Target, the BRCT domain of Wolinella succinogenes DNA ligase: PQDSPIAGKSFVITGTLSAPREHFVELLTSLGAKVVSSVSKKSDFLLYGESAGSKLEKARELGVRCVNEEELGEILES

Starting antibody Fv: VH: EVQLVESGGGLVQPGGSLRLSCAASGFTSRAYEMVWVRQAPGKGLEWVAFIKSYNGKKYYADTMKGRFTISRDNSKNTLYLQMNSLRAEDTAVYYCTRLHVGLLHRVVWGQGTLVTVSS VL: DIQMTQSPSSLSASVGDRVTITCSASSSYNYFYWYQQKPGKSPKPWIYRATNLASGVPSRFSGSGSGTDFTLTISSLQPEDFATYYCQHPGMESYTFGQGTKVEIK

A model of the two together, with the target as the first chain:
């Protein structure tokens, strides 16, 4: 079991990030999170980059917490 | 304030050992990837070893050939580098660094500690 | 490990010149960092995620590139820009730096 701040949390990844999606999938899963393909009200986070499109809008409508890379870094420090 | 302070450097003979320490303050070191980077006199930066945030997985540059061990004591907020079987080419300033994905402005470097390997 | 090739290894230019430093990675990645280091000092963050200037970095600096080829540009070189610049590619299992480019002012 991981004791990271995101252990057990689910993430959706969307948009263009600073590194390939695989890098972020590996980062998140190494810290105990899961990456899922679709936004739902059960999703804990949406990690978004540039041109995030409809998944970002849907996440906001569903009240899913939306974070960019800088905000993800802040969460990991907490 | 965020600070990294390295210690433990010095003069050592070839084949000897040293343990470097990096005391972290102002932040929780286990939340970050912590890295040892060295710089030989007049040369460029070379990563030595790093330890992942939280899960503590360790990685080493190929050139260390199993001679160096990175570790972290979370209760003391301190990073270590155990260096064994030292060679003249290991002479360098050793820096401790704090890294974070996507946030270069959160990068912190210590002042460095000099290791000199000479007969 | 990712291989990083930085060019040139050194250059000498006049105040006001446009200076370009390049860095090539052995694999495609948009995750690129630049550092500035002055003699006797620890490296300073300079450009993150290829194009974003770190806090306090003058606007005459810019970063560009994607995939495997990245560029740091100084549009009008100033005396305080004397330093060695390093590119860095943090990988999943490595933290490779380029060899460095020493910039000297004539």
């Amino acid at each position: 079991p991981q004791d990271s701040p995101i252990a057990g949390k689910s993430f959706v990844i969307t948009g263009t990030l600073s590194a390939p999606r695989e890098h972020f999938v590996e980062l998140l899963t190494s810290l105990g999170a899961k990456v899922v393909s679709s936004v739902s009200k059960k999703s804990d986070f949406l990690l978004y980059g540039e041109s995030a499109g409809s998944k970002l809008e849907k996440a906001r409508e569903l009240g899913v917490r939306c974070v960019n890379e800088e905000e993800l870094g802040e969460i990991l420090e907490s | 304030e965020v600070q990294l302070v390295e210690s433990g450097g010095g003069l050592v003979q070839p084949g000897g050992s040293l343990r470097l320490s990096c005391a972290a303050s102002g932040f929780t070191s286990r939340a970050y990837e912590m890295v040892w980077v060295r710089q030989a006199p007049g040369k460029g930066l070379e990563w030595v070893a790093f330890i992942k945030s939280y899960n503590g997985k360790k990685y080493y540059a190929d050139t260390m050939k199993g001679r160096f061990t990175i570790s972290r004591d979370n209760s003391k907020n301190t990073l270590y580098l155990q260096m064994n079987s030292l060679r003249a080419e290991d002479t360098a300033v050793y820096y401790c660094t704090r890294l974070h994905v996507g946030l270069l402005h959160r990068v912190v470097w210590g002042q460095g500690t000099l290791v000199t390997v000479s007969s | 490990d990712i291989q990083m090739t930085q060019s040139p290894s050194s250059l000498s230019a006049s105040v006001g010149d446009r200076v370009t430093i390049t860095c090539s990675a052995s694999s495609s990645y948009n995750y690129f960092y630049w550092y500035q280091q002055k003699p006797g000092k620890s490296p300073k963050p300079w450009i993150y995620r290829a194009t974003n200037l770190a806090s306090g970095v003058p606007s005459r600096f810019s970063g560009s590139g994607s995939g495997t080829d990245f560029t740091l540009t100084i549009s009008s070189l100033q005396p305080e820009d004397f330093a060695t610049y390093y590119c860095q590619h943090p990988g999943m299992e490595s933290y490779t730096f380029g060899q460095g480019t020493k910039v000297e002012i004539k």

The site spanned the helical stretches E22–L31 and E69–E77, both bearing glutamates, and the loops around D3 and S18. Antibody residues carry H: for the heavy chain or L: for the light, numbered sequentially along each chain; unprefixed residues are the target's. Every structure and every gain, loss or tie described here was computed, not measured. Each trial mutated the best design so far, the incumbent, and was compared with it.

## Trial 1: H:Y54Q

In CDR-H2, H:Y54 lay against S4, P5 and L31 and hydrogen-bonded to the L76 backbone. With glutamine there, the design ranked about the same, so the incumbent stayed. The pose shifted, bringing H:Q54 against S30 and H:H100 against H23; new contacts may have offset those lost.

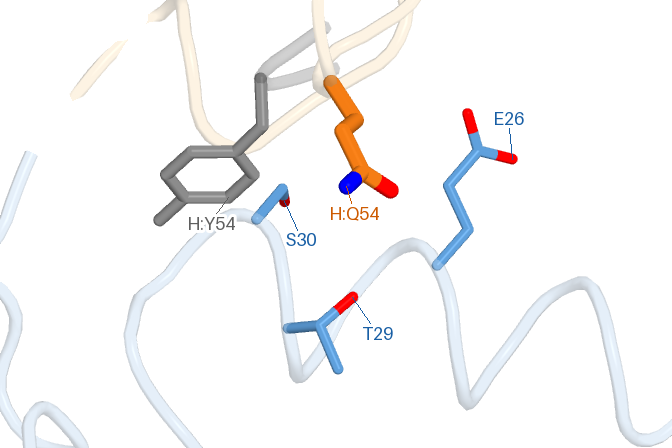
H:Y54Q near E26, T29 and S30, with the old binder overlaid on the new pose (old side chain gray, new orange, target residues blue). Here and below, any dashes link polar atoms that lie close in one sampled model; the discussion ignores those that don't recur across predictions.

## Trial 2: H:Y54L and H:R106F

Leucine replaced the same tyrosine, and phenylalanine replaced H:R106 of CDR-H3, which formed salt bridges with E74 and E77. The pair ranked lower. Neither new residue could be placed reliably, and the loss of charge pairing was only one possible cause.

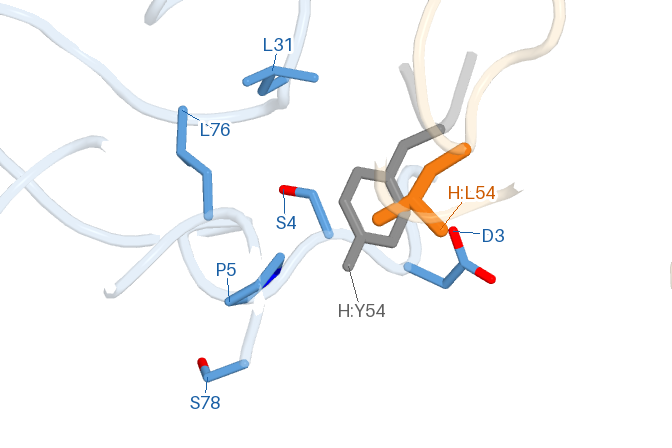
H:Y54L overlaid on the incumbent's pose, near S4, P5, L31 and L76.

## Trial 3: H:Y54F and L:R49S

H:Y54 lost the hydroxyl available to bond with L76, and L:R49, resting against S18 from CDR-L2, became serine. The ranking hardly moved. H:F54 kept the contacts with S4, P5 and L31, and L:S49 hydrogen-bonded to the S18 backbone. The hydroxyl seemed dispensable, unless the serine compensated.

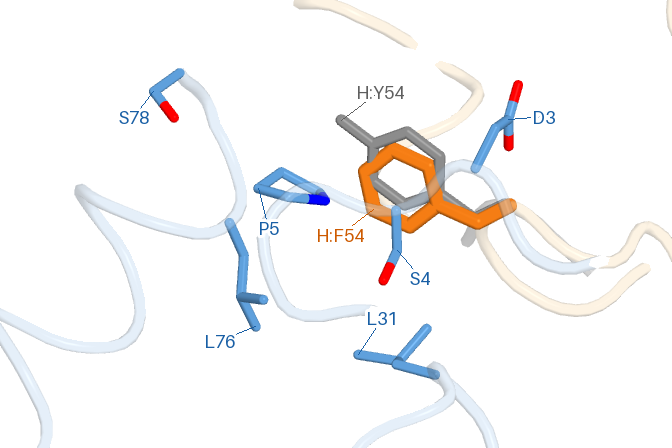
H:Y54F beside S4, P5, L31 and L76.

## Trial 4: H:R106D and L:Y31H

This trial reversed the charge facing E74 and E77 and put histidine at L:Y31, a CDR-L1 contact with S18 and A19. It ranked lower, with no dependable pose. Repulsion between aspartate and the glutamates was plausible but could not be separated from the histidine's effect.

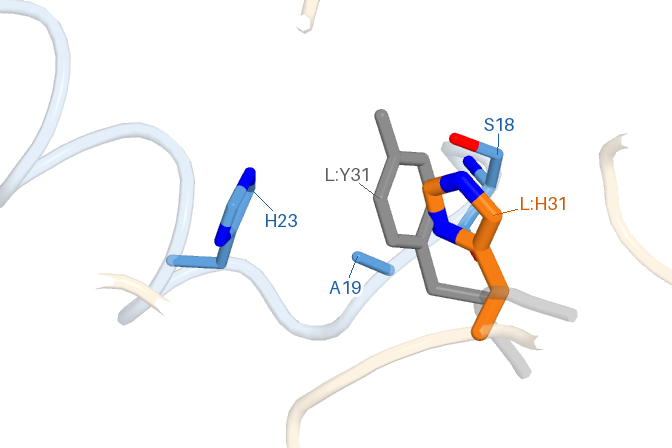
L:Y31H beside S18, A19 and H23.

## Trial 5: H:N55Q

H:N55 in CDR-H2 hydrogen-bonded to the S30 backbone. Lengthening it to glutamine left the rank essentially unchanged. H:Q55 only grazed P1 and Q2, suggesting that the original bond contributed little.

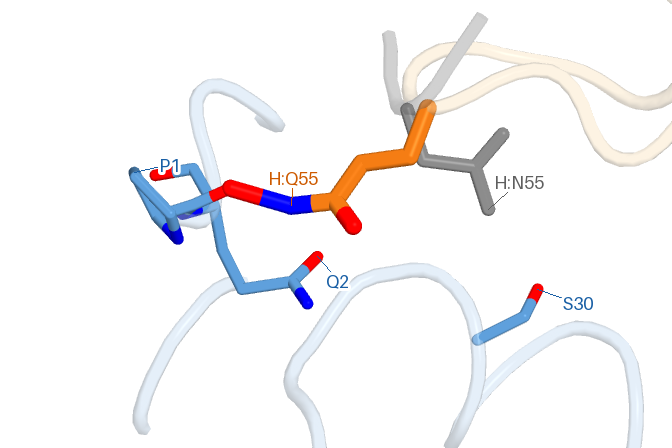
H:N55Q near P1, Q2 and S30.

## Trial 6: H:N55T and H:R106N

Threonine replaced the asparagine bonded to S30, and asparagine replaced the arginine paired with E74 and E77. The variant ranked lower and its placement was uncertain. Since H:N55 had tolerated one change, suspicion fell more on the missing positive charge.

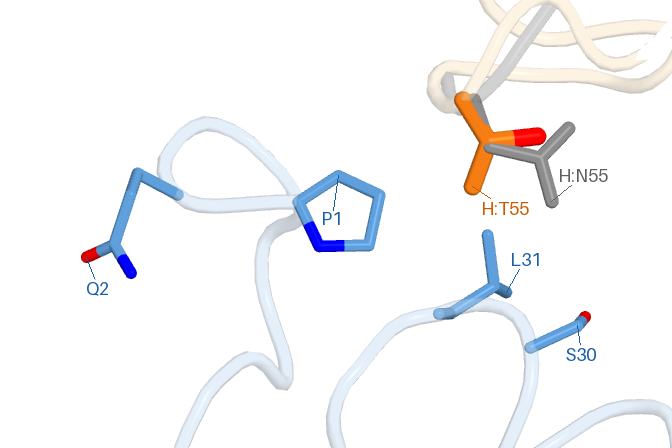
H:N55T near P1, Q2, S30 and L31.

## Trial 7: H:A31T

H:A31 in CDR-H1 sat against E77. Threonine ranked higher, and this design became the incumbent. H:T31 merely brushed L76, while H:Y54 lost its bond to that residue's backbone, so the contacts did not explain the gain.

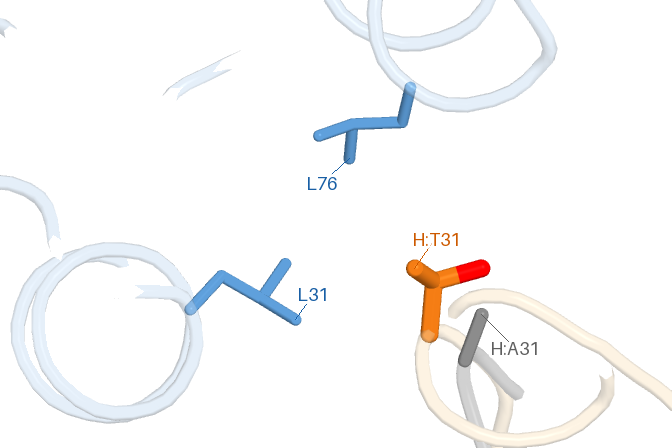
H:A31T near L31 and L76, with the old binder overlaid on the new pose.

## Trial 8: H:T31S and H:R106E

Serine replaced the threonine skimming L76, and glutamate replaced H:R106, which now had no stable target contact. Together they ranked lower. H:S31 hydrogen-bonded to the L76 backbone, while H:E106 found no lasting partner. An added negative charge near an acidic helix may have outweighed the new bond.

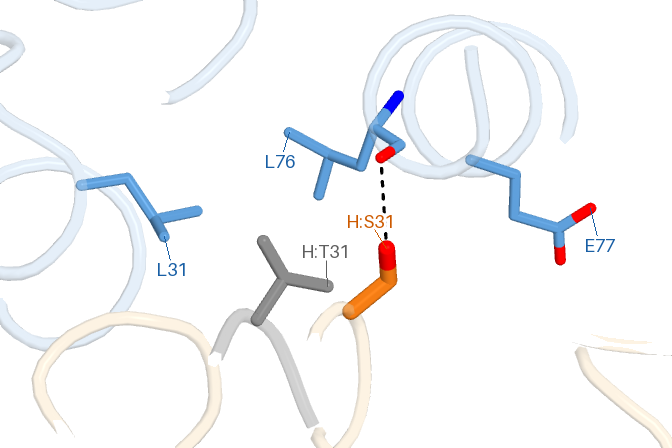
H:T31S beside L31, L76 and E77.

## Trial 9: H:R30H

H:R30 in CDR-H1 formed a salt bridge with D3. Histidine ranked far lower and gave no trustworthy pose. Shorter and mostly uncharged, it probably could not sustain that pairing.

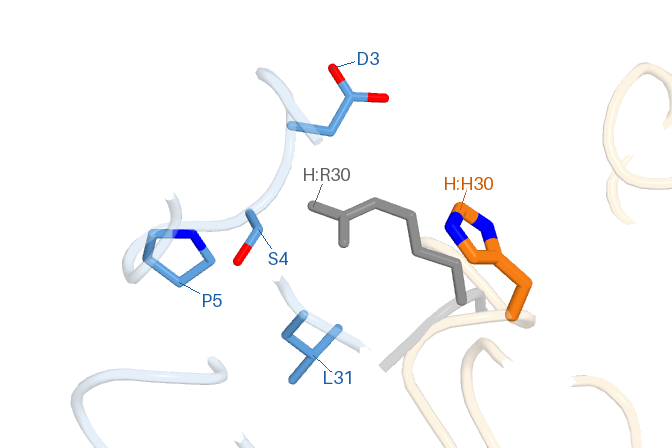
H:R30H overlaid on the incumbent's pose, near D3, S4, P5 and L31.

## Trial 10: H:Y54T

In this incumbent, H:Y54 leaned on L31. A threonine there ranked lower. It touched E26 and S30 and hydrogen-bonded to E26, but the salt bridges from H:R30 to D3 and H:K52 to E26 disappeared, likely costing more than the local gain.

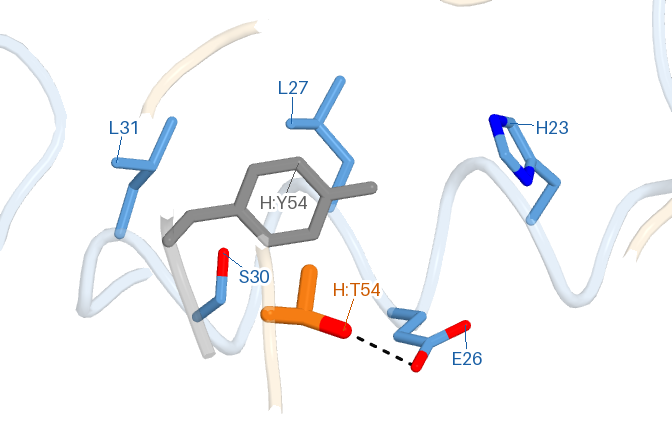
H:Y54T among H23, E26, L27, S30 and L31.

## Trial 11: H:R30K and H:N55G

Lysine replaced the arginine paired with D3, and glycine removed the H:N55 side chain lying against S30. The result ranked lower. H:K30 kept the salt bridge, but H:G55 made no consistent contact. Preserving the charge was not enough, though either mutation could have been responsible.

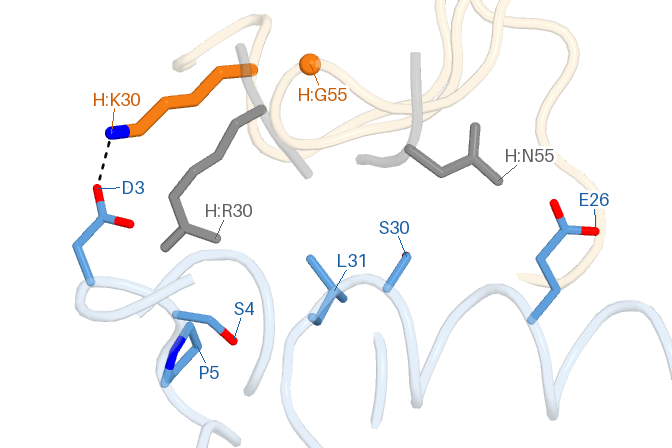
H:R30K and H:N55G near D3, E26, S30 and L31.

## Trial 12: H:R106L

H:R106, without a persistent target contact, was changed alone to leucine. The design ranked far lower, and its pose was unresolved. The arginine therefore mattered even without a fixed partner, perhaps through longer-range attraction to E74 and E77.

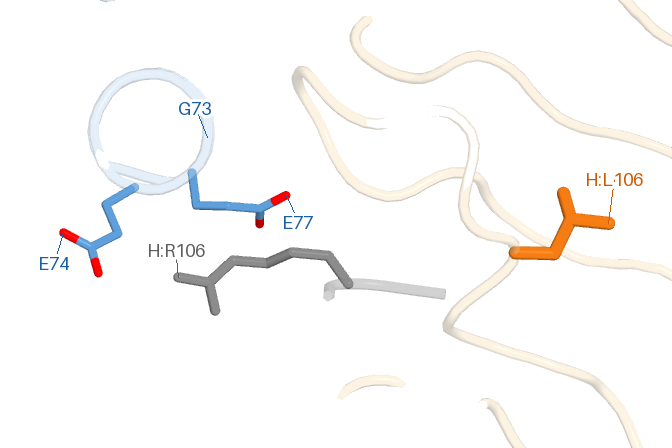
H:R106L overlaid on the incumbent's pose, near G73, E74 and E77.

## Trial 13: H:G102L and L:M92F

H:G102 in CDR-H3 hydrogen-bonded to S18 through its backbone, and L:M92 in CDR-L3 touched E22 and H23. With leucine and phenylalanine in their places, the design ranked far higher and became the incumbent.

The pose shifted. H:L102 nestled among F24, L27, E69, L72 and G73, while L:F92 covered P20, E22 and H23. H:T31 and H:H100 gained hydrogen bonds to E77, and H:Y54 to E26, while H:Y32 left E77 and the H:R30–D3 salt bridge broke. Filling a largely hydrophobic patch between the helices was the likeliest benefit, although neither mutation was tested alone.

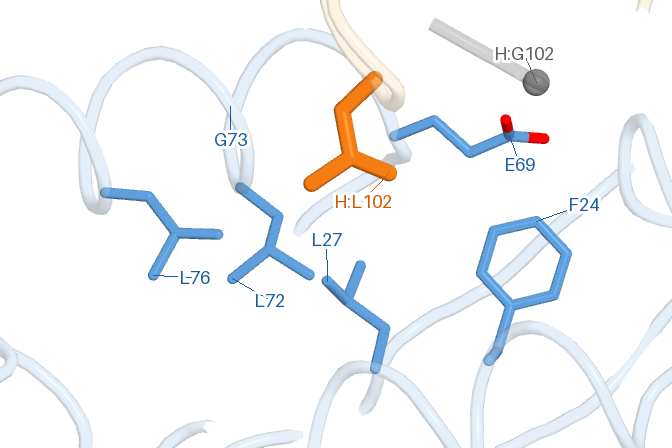
H:G102L among F24, L27, E69, L72, G73 and L76, with the old binder overlaid on the new pose.

## Trial 14: L:F92Y

A hydroxyl was added to the ring covering P20, E22 and H23. This variant ranked level with the incumbent, which stayed. L:Y92 kept E22 and H23 and traded P20 for a hydrogen bond to E26, apparently an even exchange.

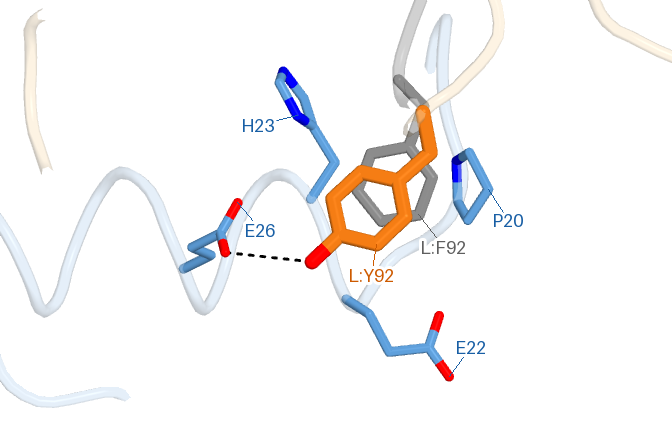
L:F92Y beside P20, E22, H23 and E26.

## Trial 15: H:Y54Q and H:V101D

H:Y54 now lay along E26, L27 and S30, hydrogen-bonding to E26, and H:V101 in CDR-H3 touched L27. Glutamine and aspartate at these positions ranked far lower. H:Q54 retained only L27, and H:D101 scarcely reached H23 and L27. A carboxylate probably suited this nonpolar spot poorly, but glutamine, harmless in the earlier pose, could also have contributed.

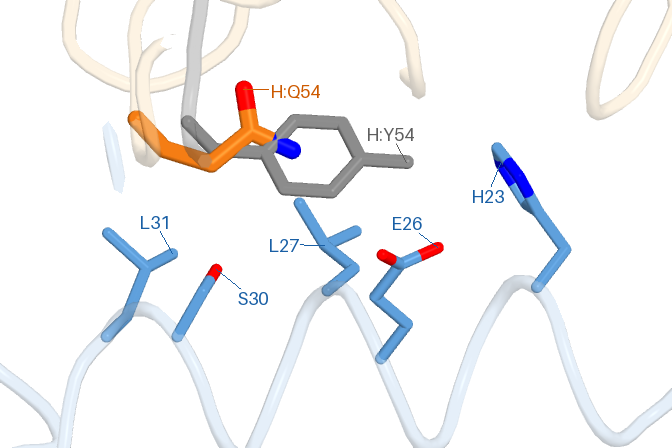
H:Y54Q near H23, E26, L27, S30 and L31.

## Trial 16: H:L104Y and L:Y31W

H:L104 in CDR-H3 only grazed S18, while L:Y31 rested against it. The larger aromatics ranked higher and were carried forward. H:Y104 touched S18 and E69, hydrogen-bonding to the latter. L:W31 contacted S18 and H23 and made a backbone-to-backbone hydrogen bond with S18. Fuller coverage of this loop plausibly outweighed the loss of H:Y54's bond to E26.

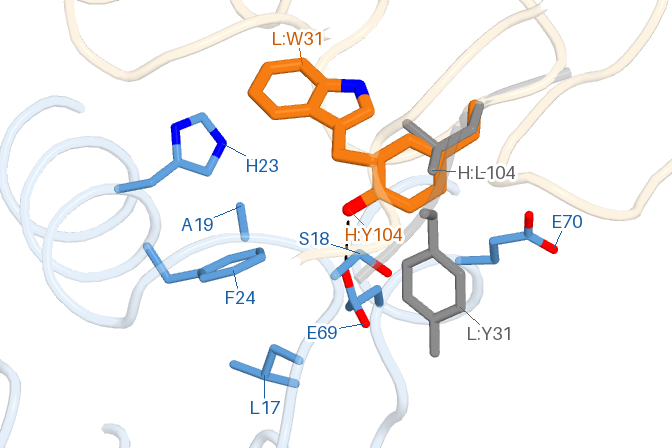
L:Y31W and H:L104Y around S18, A19, H23 and E69.

## Trial 17: H:V101I and L:R49Y

Isoleucine replaced the valine against H23 and L27. Tyrosine replaced L:R49, which now hydrogen-bonded to S18 and formed a salt bridge with E69. The combination ranked far lower. H:I101 kept only L27, L:Y49 made glancing contact with E69 and E70, and the H:K52–E26 salt bridge was lost. L:R49 had seemed replaceable before it paired with E69, so losing that pairing may have hurt, as may crowding by isoleucine.

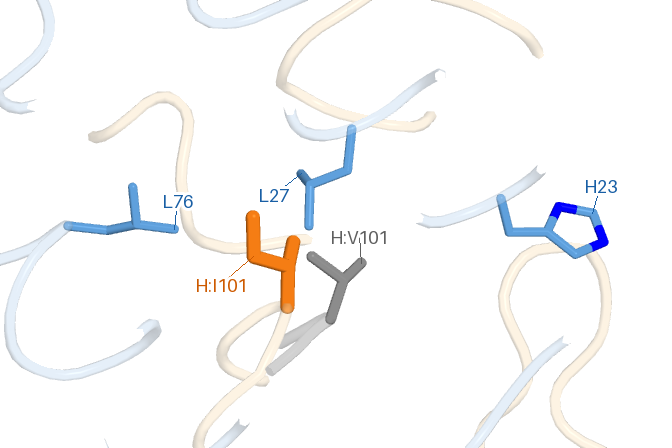
H:V101I near H23, L27 and L76.

## Trial 18: H:R106K and L:F92L

Lysine replaced H:R106, which lightly touched E77, and leucine replaced L:F92, then against E22, H23 and E26. The ranking was about the same, leaving the incumbent in place. H:K106 had no regular partner but kept the charge, and L:L92 still met E22 and H23, suggesting that neither guanidinium nor ring was essential.

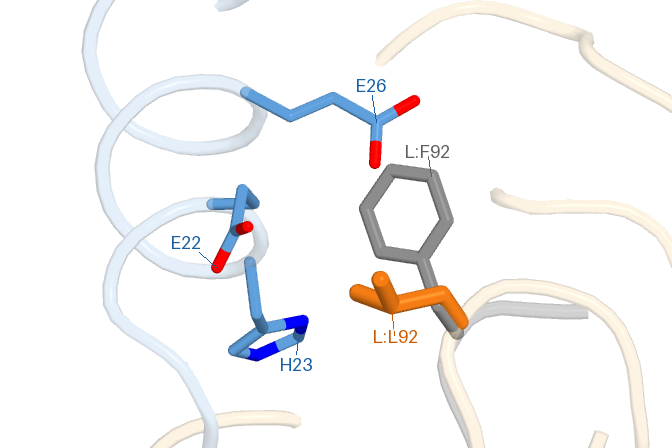
L:F92L beside E22, H23 and E26.

## What the target wants

The best design came from trial 16. It carried H:A31T, H:G102L, H:L104Y, L:Y31W and L:M92F, and ranked far higher than the start, with a confidently predicted interface.

Its sequence: VH: EVQLVESGGGLVQPGGSLRLSCAASGFTSRTYEMVWVRQAPGKGLEWVAFIKSYNGKKYYADTMKGRFTISRDNSKNTLYLQMNSLRAEDTAVYYCTRLHVLLYHRVVWGQGTLVTVSS VL: DIQMTQSPSSLSASVGDRVTITCSASSSYNWFYWYQQKPGKSPKPWIYRATNLASGVPSRFSGSGSGTDFTLTISSLQPEDFATYYCQHPGFESYTFGQGTKVEIK

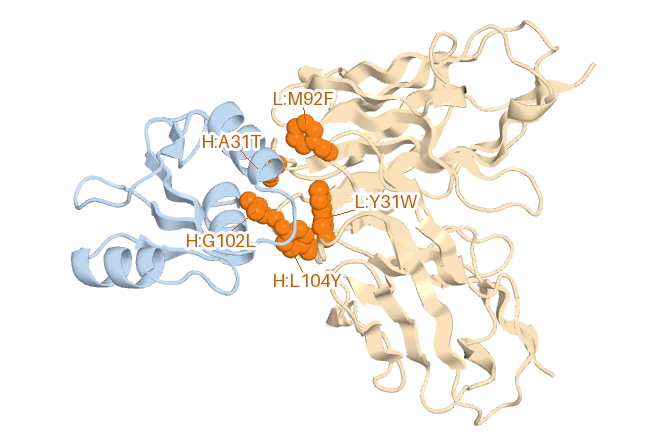
The final complex, with the target pale blue, the binder pale orange and side chains that differ from the start as orange spheres.

The predictions favored a hydrophobic center, with H:L102 between the helices at F24, L27 and L72, flanked by H:V101 and H:L103. Around it they favored the large aromatics H:Y104 and L:W31 at S18, and phenylalanine, tyrosine or leucine at L:92 over E22 and H23. Most of this evidence came from paired mutations, so individual credit remained uncertain.

At the acidic rim, the modelled interface used positive charges and hydrogen-bonding groups: H:K52, H:K57 and H:N55 at E26, L:R49 at E69, and H:S29, H:T31 and H:H100 at E77. H:R30 and H:Y54 covered the E26–L31 stretch, and arginine or lysine was preferred at H:106 even without a firm contact.

The predictions argued against neutral or acidic residues at H:106, histidine at H:30 and threonine at H:54, and more tentatively against replacing H:V101 or the salt-bridged L:R49. A new hydrogen bond alone was no assurance of better predicted binding.